Client: My target is the calponin-homology domain of human abnormal spindle-like microcephaly-associated protein: SENIKLLMDWVNAVCAFYNKKVENFTVSFSDGRVLCYLIHHYHPCYVPFDAICQRTTQTVECTQTGSVVLNSSSESDDSSLDMSLKAFDHENTSELYKELLENEKKNFHLVRSAVRDLGGIPAMINHSDMSNTIPDEKVVITYLSFLCARLL

The starting design is a 90-residue minibinder: LDERLFRKFAAAVFLRLLDAVLNSEDEEDLSDERMEEKFEKAMEEAEEEAKEDEELKDFVANPEYLEAGKRYARELFEQGRDAFRRLKRR

How does it sit?

Consultant: Nothing here is measured; the structures and outcomes are all computed predictions. Along binder helix 1, Arg7 and Lys8 form salt bridges with target Asp129 and Asp136 respectively. Binder Ala11 lies against target Lys138 and Val139, and binder Phe14 against target Thr142 and Phe146. Helix 4 adds contacts around target Pro122, Phe146 and Ala149.

Client: What does E49W do, in helix 2?

Consultant: Computed binding goes down. Binder Glu49 only grazes target Lys138, yet with tryptophan the binder has no reliable placement. Losing a negative charge near that lysine may matter, as may the added bulk.

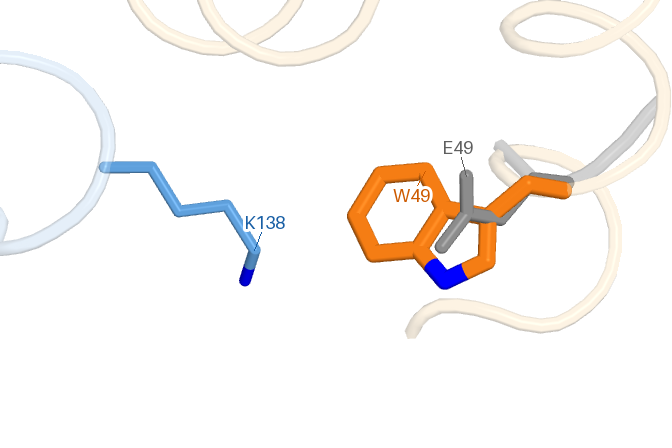
E49W beside target Lys138, with the old side chain gray, the new one orange and target residues blue. The close-ups each come from a single predicted structure, whose polar contacts are dashed; the text goes by what most predictions agree on, which may be fewer bonds.

Client: And P63E, in helix 4?

Consultant: It is predicted to be harmless, but no gain. Neither proline nor glutamate keeps steady contact with the target, and the starting design remains the incumbent.

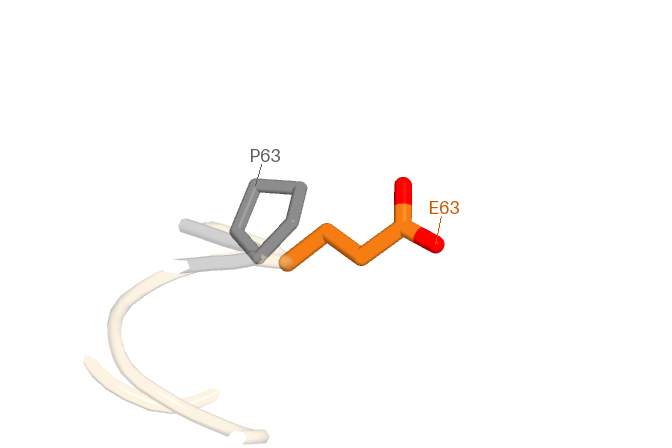
P63E, with no target residue close enough to draw.

Client: What about G80Y, further along that helix?

Consultant: Predicted affinity is higher, and this mutant becomes the incumbent. Glycine hardly reaches the target, whereas tyrosine rests against target Gly120, Ile121, Pro122 and Phe146. Its ring probably covers a largely nonpolar patch, outweighing the loss of binder Gln79's hydrogen bond to the target Ala123 backbone.

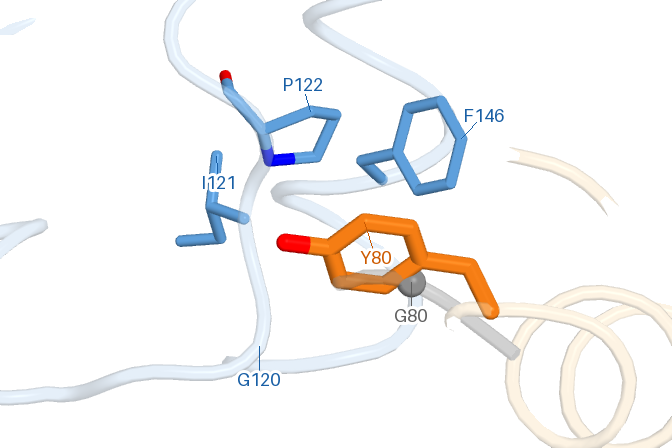
G80Y with target Gly120, Ile121, Pro122 and Phe146.

Client: How does A11L fare, in helix 1?

Consultant: It is strongly disfavored by the calculation. Binder Ala11 nestles against target Lys138 and Val139, its backbone hydrogen-bonded to target Thr142. Leucine yields no trustworthy complex, suggesting there is too little room for it.

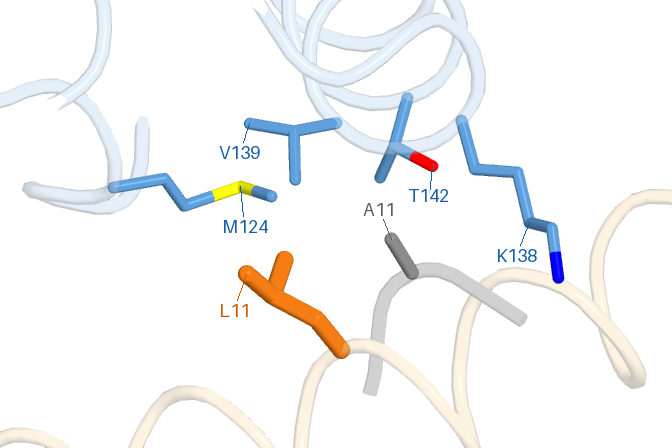
A11L with target Met124, Lys138, Val139 and Thr142.

Client: Suppose helix 1 takes R4F and A11K together?

Consultant: Computed binding falls sharply. In the incumbent, Arg4 leans on target Asp129; the mutant cannot be placed with confidence. A lysine beside target Lys138 could bring both crowding and repulsion, though the two mutations' effects aren't separable.

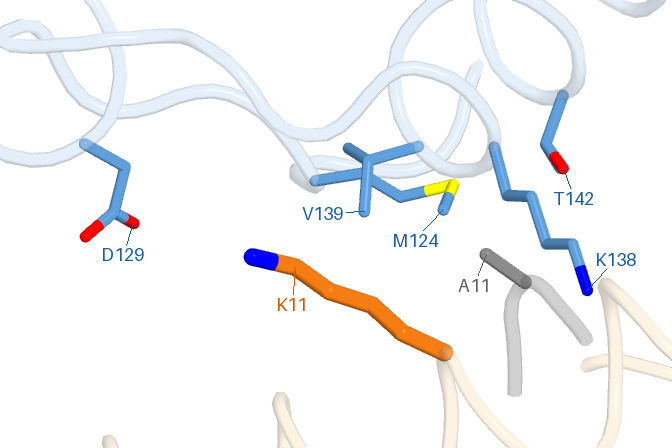
A11K with target Met124, Asp129, Lys138, Val139 and Thr142.

Client: And R7P with K8R, in the same helix?

Consultant: That is expected to be a weaker binder. Binder Arg8 preserves the salt bridge to target Asp136, but Pro7 loses the one to target Asp129 and only brushes target Met124. Proline also tends to disrupt helices, making it the likelier cause.

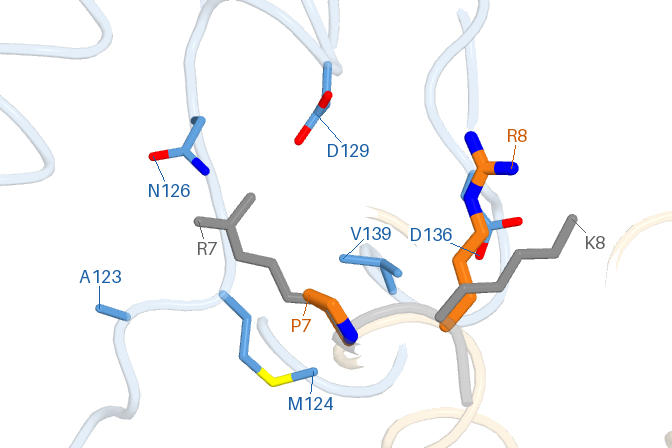
R7P and K8R with nearby target residues, including Met124, Asp129 and Asp136.

Client: What happens with Y80I?

Consultant: Predicted affinity is about unchanged, so Tyr80 stays. Isoleucine still meets target Pro122 and Phe146 while giving up Gly120 and Ile121, and binder Ala83 picks up the Gly120 contact. An aromatic ring appears unnecessary here.

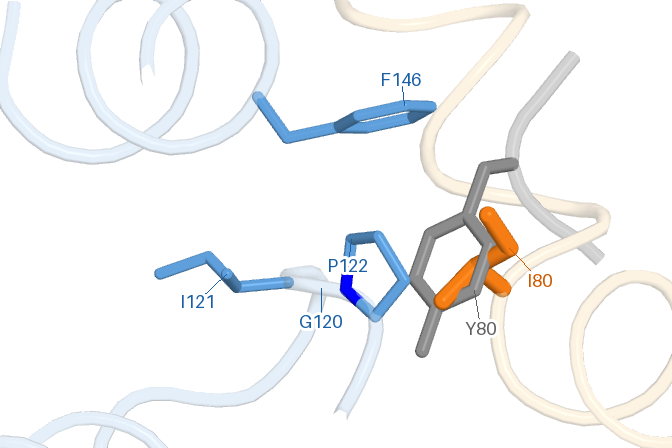
Y80I with target Gly120, Ile121, Pro122 and Phe146.

Client: How about A11Y plus R86V, in helices 1 and 4?

Consultant: The pair is predicted to be very harmful, and no dependable arrangement emerges. Binder Arg86 only skims target Ala149, so I suspect the bulky ring at position 11, although this mutant doesn't isolate it.

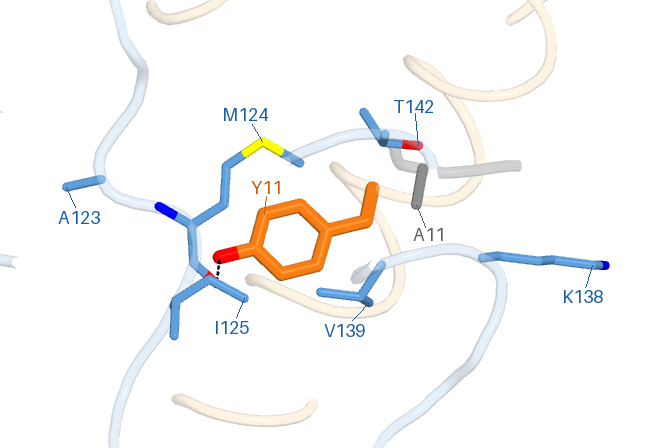
A11Y among target residues including Met124, Lys138, Val139 and Thr142.

Client: And A11M with F14L, a helical turn apart?

Consultant: Predicted affinity is far lower, with no credible binding mode. Methionine may crowd target Lys138 and Val139, while leucine may not replace binder Phe14's ring against target Thr142 and Phe146. Either could contribute.

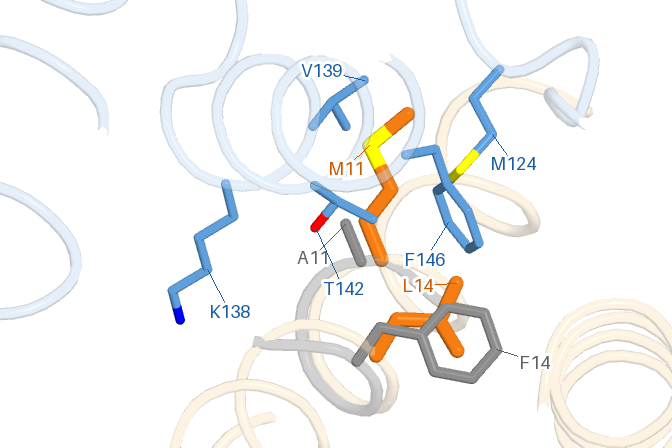
A11M and F14L laid onto the earlier design's pose, with target Met124, Lys138, Val139, Thr142 and Phe146.

Client: What of A12L in helix 1 with E36Y in helix 2?

Consultant: Computed binding goes up, and both join the incumbent. Binder Leu12 lies against target Lys138, which alanine scarcely reaches, perhaps using the lysine's hydrocarbon stem. Binder Tyr36 makes no lasting target contact, so Leu12 is the more plausible contributor, though unproven. The gain comes despite binder Ala11 losing its backbone hydrogen bond.

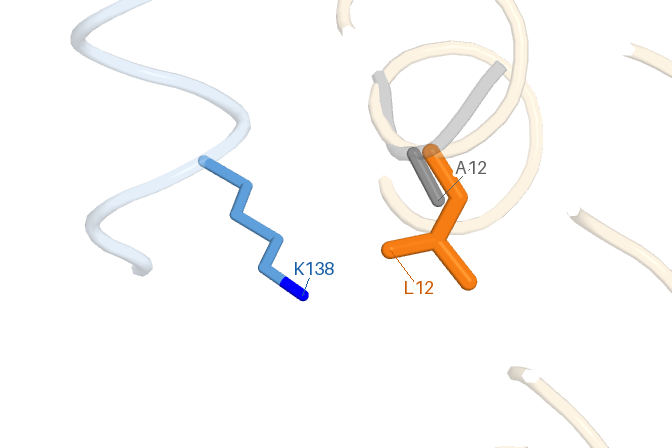
A12L beside target Lys138.

Client: How does A11T do?

Consultant: This is expected to be a much weaker binder, and its position on the target is uncertain. Threonine is only modestly larger than alanine, but its branched, polar side chain apparently fits poorly against target Lys138 and Val139.

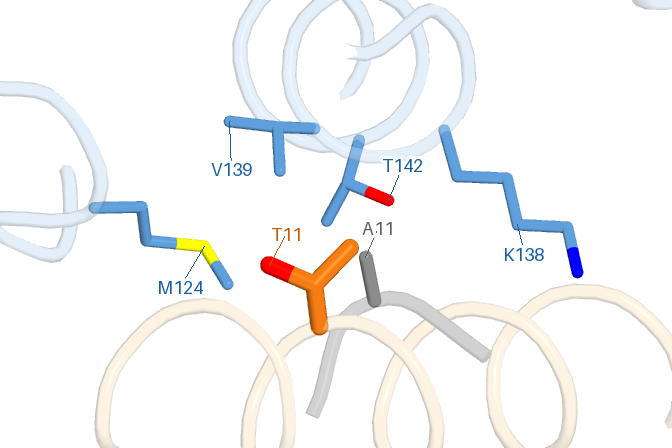
A11T with target Met124, Lys138, Val139 and Thr142.

Client: And R7V combined with A11L?

Consultant: The calculation heavily disfavors it and finds no convincing complex. Valine cannot reproduce binder Arg7's salt bridge to target Asp129, but A11L is very damaging alone, so valine's share is unknown.

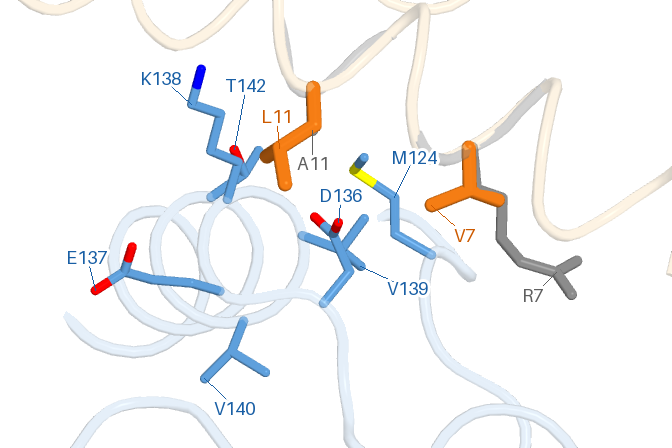
A11L and R7V laid onto the earlier design's pose, with target residues including Met124, Lys138 and Val139.

Client: What does the reversion Y80G give?

Consultant: Lower predicted affinity. Glycine loses target Gly120, Ile121 and Pro122 and keeps only a glancing contact with Phe146, supporting the idea that this patch needs covering.

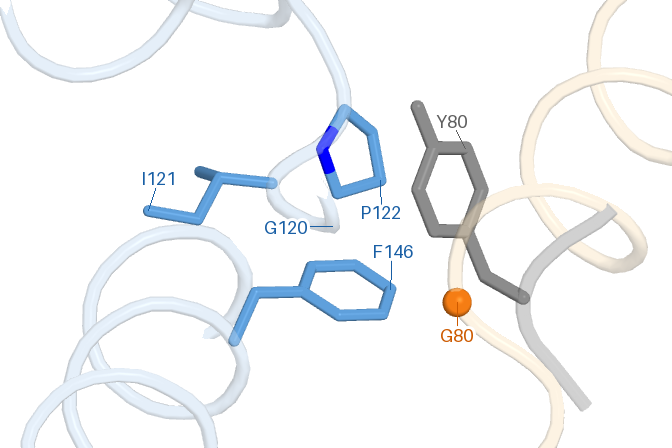
Y80G with target Gly120, Ile121, Pro122 and Phe146.

Client: What about R7E and L15V, both in helix 1?

Consultant: Computed binding drops steeply. Reversing the charge at binder position 7 removes the salt bridge to target Asp129. Binder Leu15 spans target Lys138, Ile141 and Thr142, whereas the shorter valine retains only Lys138. Both losses may count.

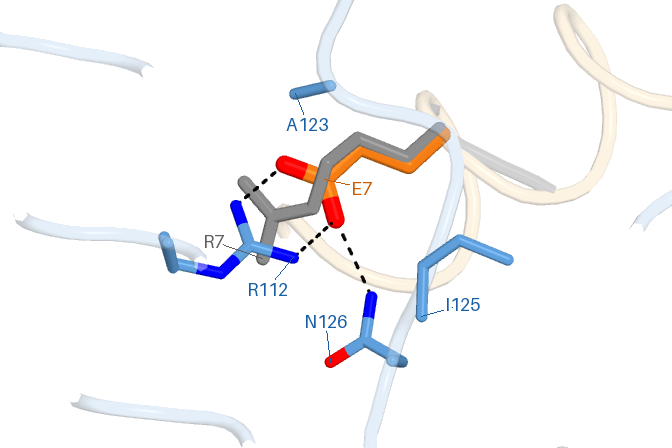
R7E, with the old binder laid onto the new pose, and target Arg112, Ala123, Ile125 and Asn126.

Client: And L87R, in helix 4?

Consultant: Computed binding holds about level, and the incumbent stays. Leucine touches target Ser145 and Ala149; arginine meets target Cys148 instead, apparently an even trade.

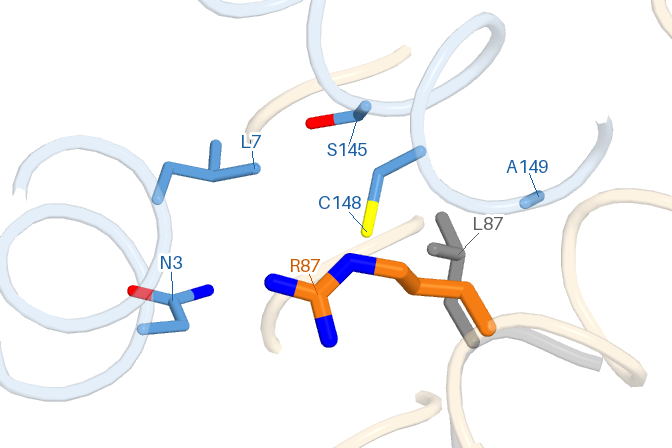
L87R with target Asn3, Leu7, Ser145, Cys148 and Ala149.

Client: How does R4V fare, early in helix 1?

Consultant: It is predicted to be harmful. Valine still touches target Asp129, but binder Lys8 loses its salt bridge to target Asp136. Removing positive charge near these aspartates may loosen this end of the helix.

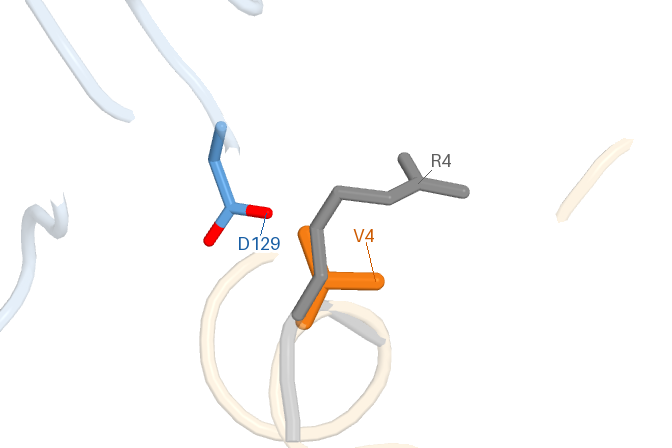
R4V beside target Asp129.

Client: What about L18I, further along helix 1?

Consultant: Predicted affinity is much higher, making this the incumbent. Leucine has only marginal contact with target Asn3 and Ser145, while isoleucine settles onto target Thr142 and Phe146. Other contacts shift: binder Phe14 and Tyr80 leave Phe146, binder Leu87 gains it, and Phe14 reaches target Met124. The two side chains are equal in size, so shape probably explains the gain.

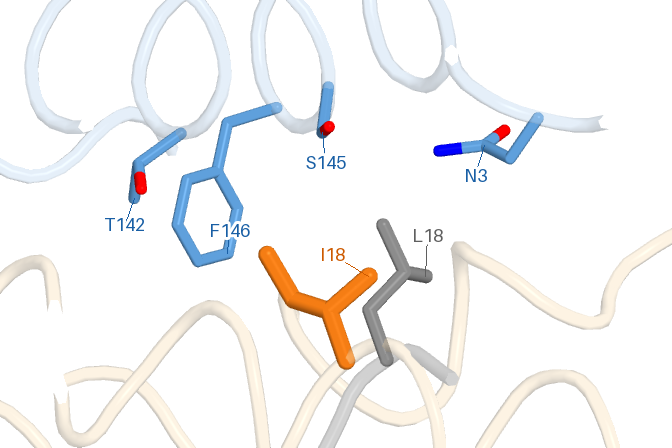
L18I with target Asn3, Thr142, Ser145 and Phe146.

Client: And E49S, in helix 2?

Consultant: It is disfavored by the calculation. In this incumbent, Glu49 forms a salt bridge with target Lys138. Short, neutral serine makes no persistent target contact, which suggests the charge pairing is useful.

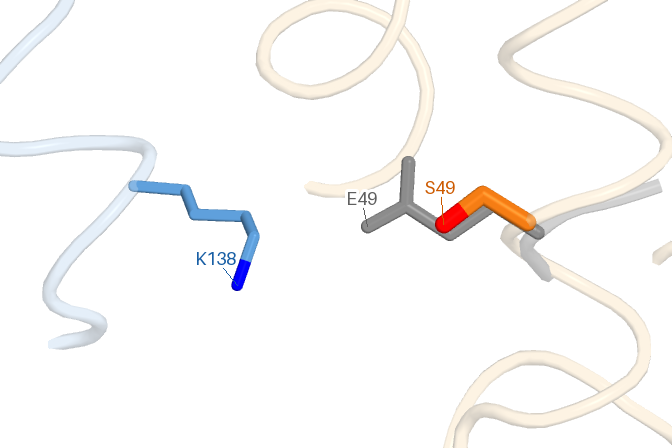
E49S beside target Lys138.

Client: Which design comes out best overall?

Consultant: The one carrying G80Y, A12L, E36Y and L18I, expected to be a far stronger binder than the start, with a confidently predicted interface: LDERLFRKFAALVFLRLIDAVLNSEDEEDLSDERMYEKFEKAMEEAEEEAKEDEELKDFVANPEYLEAGKRYARELFEQYRDAFRRLKRR

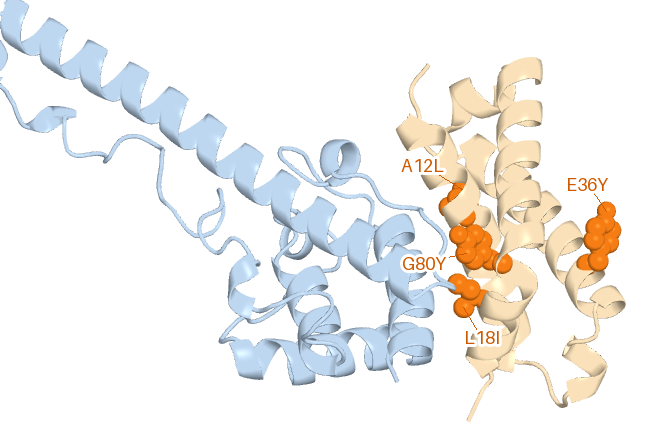
The final complex, target pale blue and binder pale orange, with side chains that differ from the start as orange spheres.

Client: So what does this target want from a binder?

Consultant: The predictions favor a closely fitting nonpolar face on helix 1. That means small Ala11 against target Lys138 and Val139, with binder Phe14, Leu15 and Ile18 around target Thr142, and Ile18 also reaching target Phe146. Binder Leu12 is favored too, though seen only alongside Tyr36. On helix 4, position 80 does best with a substantial hydrophobic side chain, tyrosine or isoleucine, over target Pro122.

Around that core, the predictions favor complementary charges: binder Arg4 and Arg7 near target Asp129, binder Lys8 facing target Asp136, and binder Glu49 facing target Lys138. Binder positions 63 and 87 tolerate the mutations tried. The calculation argues against glycine at 80, against removing or reversing the charges at 4, 7 and 49 (though 7 changes only in paired mutations), and above all against enlarging Ala11.